The target is a glyoxalase from Acidobacteriota, possibly a single domain of it: MDGTKSAIGLRNIDHVAIAVWSIEEAVKLFRDLFGGEFILGGDDERLGIRTVQFRLPPGVKIELMQPIRSDSYLQRYLEKHGQGFHHMTIFVEDVEKAIVELEARGFEVVDTNLSSPQWRETFVRPTSGFGTLLQIADTNRRWDVPLTGITLEDVLAGRVIWRDDWPCLRRTSDDGEKAPSDGG

The starting design is a 72-residue minibinder: KRDRRYVVVIEEDEDGNVITYIMPKRDLFKLFPDDDVDAILKADEDDDSDDEDKVVFELIRDGFRYRFRFID

Computed backbone of the complex, before any changes:
């Protein structure tokens, strides 16, 4: 049967996001014991966070979120709430139709942003989401394909940065021009 | 312009210490009560200016002063 059996056109859960103090420690559980496959990750310098996504067998992604500086909002979050569940992201066929169905049933959405076809989104507010912030999105892009040429070790070492909504290695020119004689 | 996805939060404690952080607008629910978030988001929606330094909302709670401005 097709995916229209859900009234909002649900396709899948893209990821469940977990805020942690250390991605490196959490890897011991989610990759080493659960068998998670590294898909993507990197640093968001504006927000001061690092993320890593693992696909767990048979396919749901876990996103680990870590602060990388003391003035990150995620630092504030972890100090207030501790480690744990942060949010869940659900892909739908068409977020505009999903909004109509949610509101028709009395579930309020907030922070709707439809301006980018790579990621159109809205959020079910926690009061309507039974204490859970639910991100509802559609996309014209694949977010479940492992990065090519970028490893988990690259992300953990801080060598990967989100640029224009895509993870990139930041060291294209710094291997050849710097004098790495003092530590490198 | 209505696509301001980030909020700058300026937090001042009772001693005058200030911490400023940037967060996704939707994550306001993770740090502030729902009614406060509704007011903050309403202020963003009602703001017609494109002055990135304009504080559009202020909240005083338990001796902390919070000021909010939005950026894309």

All structures and binding effects here are computed, not measured. The site combines a helical face of the target (Y73, R76, Y77), a patch around H86, F123 and L133, and loops carrying R46, V110, D111 and R125. The binder covers it mainly with its second strand and first helix.

Does M23F bring a gain, a loss or no change? The binder's M23, on the second strand, rests against the target's Y73. The prediction is a large loss, and the variant has no reliable bound pose. A rigid ring may not fit where flexible methionine does.

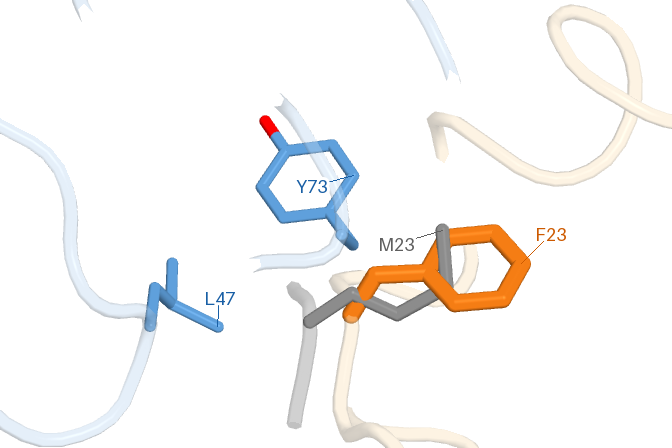
M23F near the target's L47 and Y73, with the old side chain gray, the new one orange and target residues blue. Throughout, dashed lines are the polar contacts of just the one model drawn; some don't hold up in repeat predictions, and the text doesn't count them.

Does L31F outperform the starting design? The binder's L31, in the first helix, touches the target's R76 and Y77 and makes a backbone hydrogen bond to K80. No, it is predicted to bind far worse. No convincing complex emerges, perhaps because phenylalanine is too bulky here.

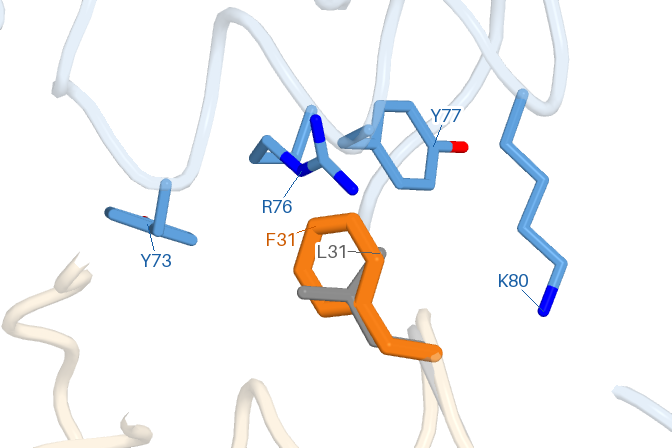
L31F overlaid on the earlier pose, with the target's Y73, R76, Y77 and K80.

Could D38N give the binder a tighter hold? Its D38, in the second helix, forms a salt bridge with the target's R125. No, the modelled hold is much looser, and the binder's placement becomes uncertain. Asparagine keeps the size but drops the charge, suggesting that the salt bridge matters.

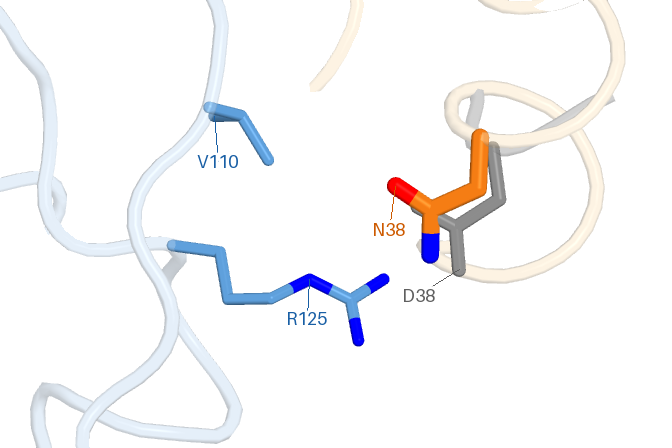
D38N overlaid on the earlier pose, with the target's V110 and R125.

Is I19L a gain, a loss or a wash? The binder's I19, on the second strand, only grazes the target's R76. It is a large computed loss, with no dependable pose. So faint a contact does not explain the drop.

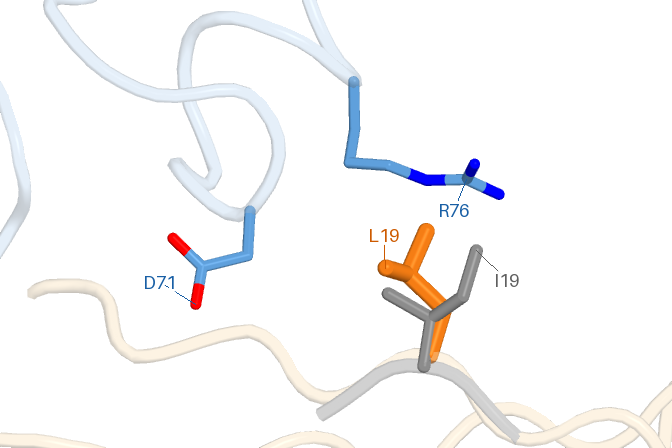
I19L overlaid on the earlier pose, with the target's D71 and R76.

What comes of D38E, which lengthens the binder's acid paired with the target's R125? Predicted binding falls sharply, and the complex cannot be placed with confidence. Glutamate keeps the charge, so the reach of the side chain probably matters too.

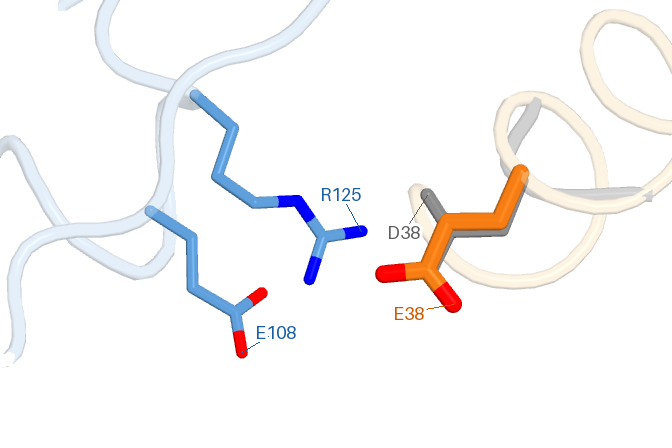
D38E overlaid on the earlier pose, with the target's E108 and R125.

Does F29L beat the starting design? The binder's F29, in the first helix, lies against the target's V110, R125 and P126. No, it is expected to bind worse. Leucine keeps V110 and P126 and reaches the target's L133 but loses R125, while the binder's I22 picks up the target's L47. A flat ring may suit the arginine better than a branched chain does.

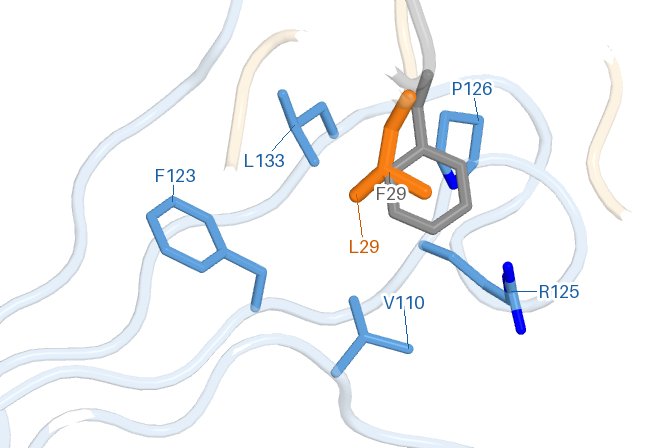
F29L with the target's V110, F123, R125, P126 and L133.

Could I22T tighten the grip? The binder's I22, on the second strand, leans on the target's R46. Yes, the predicted grip is tighter, and this becomes the best design so far. Threonine still touches R46, so the contacts offer no clear explanation. A smaller, polar side chain with the same strand-friendly branching may sit more comfortably beside a charged residue.

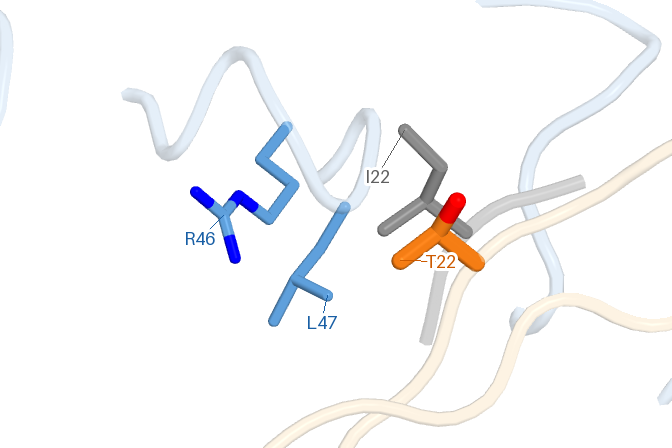
I22T with the target's R46 and L47.

With I22T carried forward, does L31K help, hurt or make no difference? The binder's L31 sits against the target's R76 and Y77. It hurts predicted binding badly, leaving no trustworthy pose. Lysine may be repelled by the target's R76 and K80. Together with L31F, this suggests a need for a nonpolar side chain of moderate size.

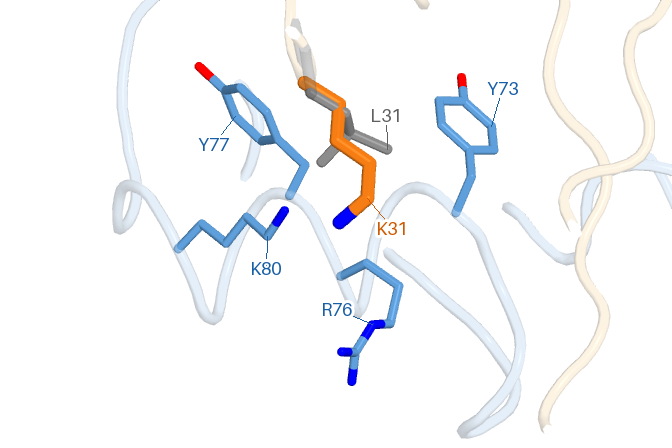
L31K overlaid on the earlier pose, with the target's Y73, R76, Y77 and K80.

Gain, loss or no change from D38Q, which replaces the binder's acid facing the target's R125 with a longer amide? The calculation gives a loss. Glutamine touches R125 without a salt bridge, and the binder's D34 forms one with that arginine instead. All three substitutions at position 38 point to aspartate's combination of charge and short reach.

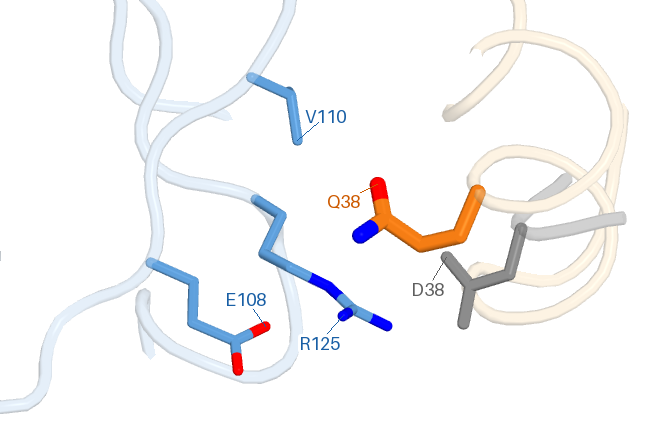
D38Q with the target's E108, V110 and R125.

Does R5D improve on the best design so far? The binder's R5, on the first strand, lies against the target's N113. No, its predicted binding is weaker, even though aspartate gains a hydrogen bond to N113. The new negative charge may be unwelcome near the target's D111.

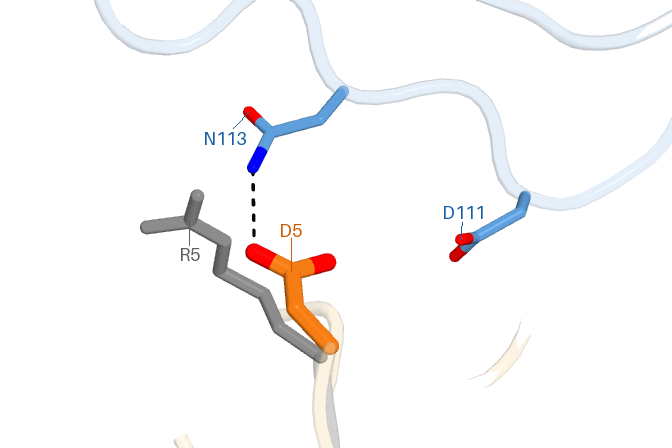
R5D with the target's D111 and N113.

Could K30L strengthen the hold? The binder's K30, in the first helix, nestles among the target's Y77, H86 and L133. It also hydrogen-bonds to the backbone of H86 and, through its own backbone, to the target's H81. Yes, the modelled hold is stronger, and K30L joins I22T in the best design so far.

Leucine gives up the hydrogen bond to H86 but keeps the other contacts, and the binder's D34 gains a salt bridge with the target's R125. The largely nonpolar pocket probably prefers a side chain that fills it without burying a charge.

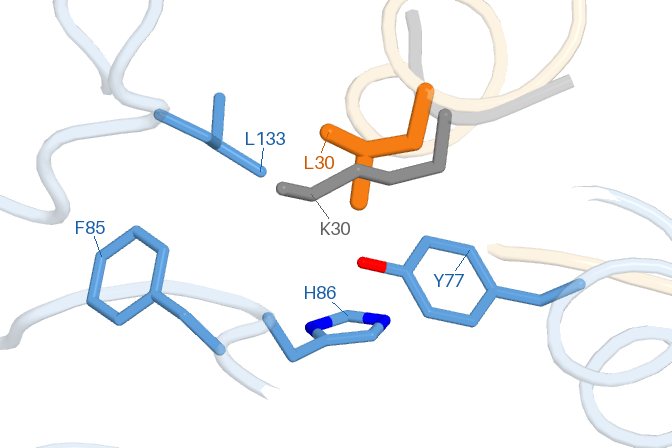
K30L with the target's Y77, F85, H86 and L133.

Is D72N a gain, a loss or a wash? D72, the binder's terminal residue, makes a backbone hydrogen bond to the target's R46. It is a predicted wash and is not kept. The bond survives, presumably because it does not depend on the side chain.

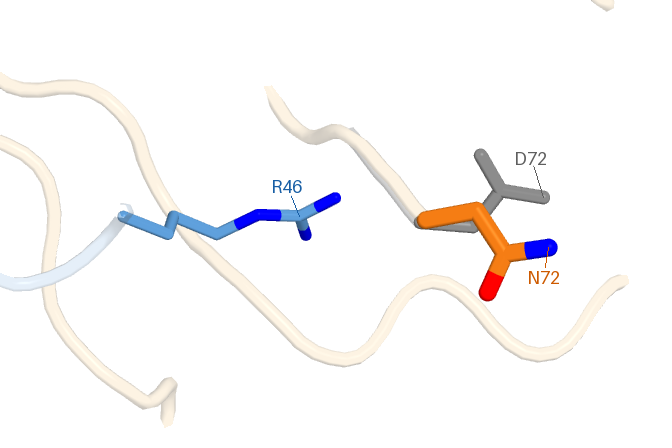
D72N with the target's R46.

Does D62G shift binding either way? The binder's D62 sits in a loop with no lasting contact with the target. Computed binding is about the same, so D62 stays. Glycine makes no regular contact either, as fits a position away from the interface.

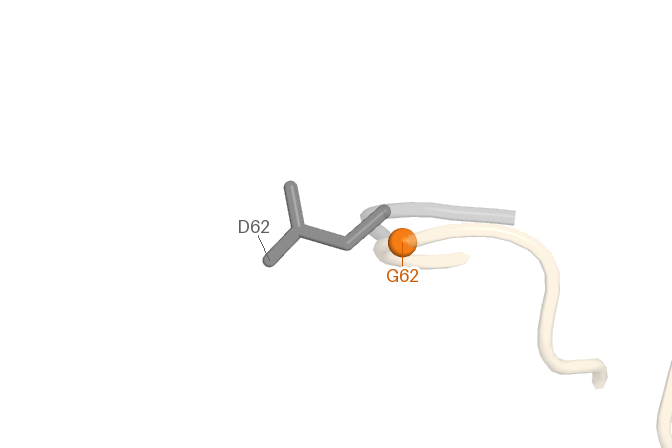
D62G, with no target residue close enough to draw.

Does I19V outdo the best design so far, in which the binder's I19 now rests on the target's D71 and R76? No, the two are predicted to be on par, and I19 remains. Valine keeps both contacts. Like isoleucine, and unlike the leucine tried earlier, it branches right next to the backbone, which may be what this strand needs.

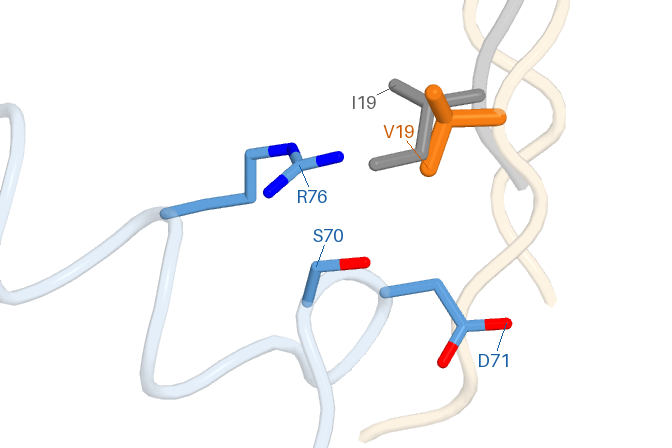
I19V with the target's S70, D71 and R76.

Could F29I give a firmer grip than the binder's ring does against the target's V110, R125 and P126? No, the predicted grip is looser. Isoleucine keeps R125 and P126 but loses V110. Elsewhere, the binder's R26 loses its salt bridge and backbone hydrogen bond to the target's D111, while the binder's I71 meets the target's R46. Leucine and isoleucine each drop one of the ring's partners, suggesting that it takes phenylalanine's breadth to span them.

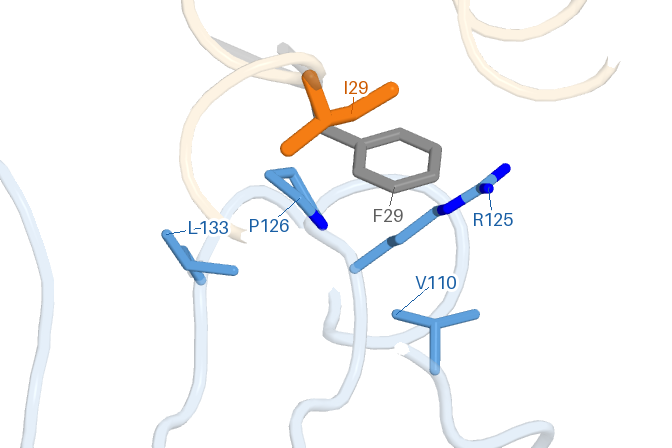
F29I with the target's V110, R125, P126 and L133.

Does Y6F help, hurt or come out even? The binder's Y6, on the first strand, touches the target's R46 and L47. It comes out about even in the prediction and is not adopted. Phenylalanine keeps both contacts, so the hydroxyl appears dispensable.

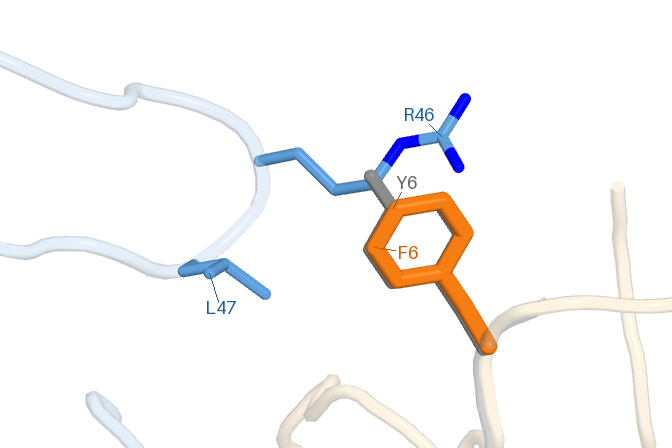
Y6F with the target's R46 and L47.

After these rounds, the best design carries I22T and K30L and is predicted to bind far better than the start, with a confidently modelled interface: KRDRRYVVVIEEDEDGNVITYTMPKRDLFLLFPDDDVDAILKADEDDDSDDEDKVVFELIRDGFRYRFRFID

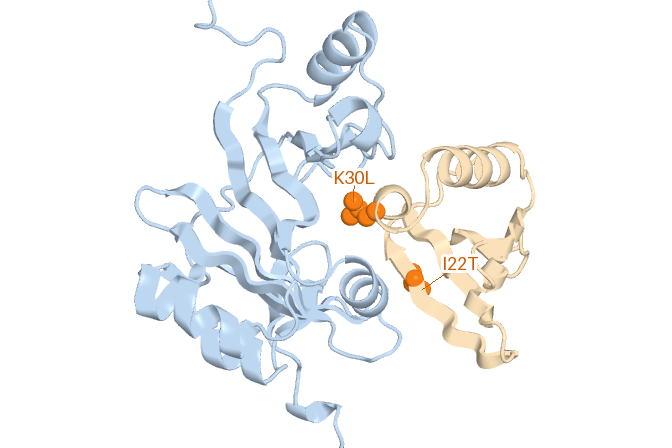
The whole final complex, with the target pale blue, the binder pale orange and the I22T and K30L side chains as orange spheres.

For this target, the predictions favor a binder whose first helix presents well-fitted nonpolar side chains. That means a ring at 29 against the target's V110, R125 and P126, leucine at 30 among its Y77, H86 and L133, and leucine at 31 beside its Y77. On the binder's second strand, they favor isoleucine or valine at 19, threonine at 22 by the target's R46, and methionine at 23 on its Y73.

Around that core, the preferred binder keeps a short acid at 38 for the target's R125, and arginine over aspartate at 5. Its R26 pairs with the target's D111 and E121, though no round tests that position. Binder positions 6, 62 and 72 tolerate the substitutions tried. The predictions argue against phenylalanine at 23 or 31, lysine at 31, leucine at 19, a branched aliphatic in place of the ring at 29, and lengthening or neutralizing the aspartate at 38.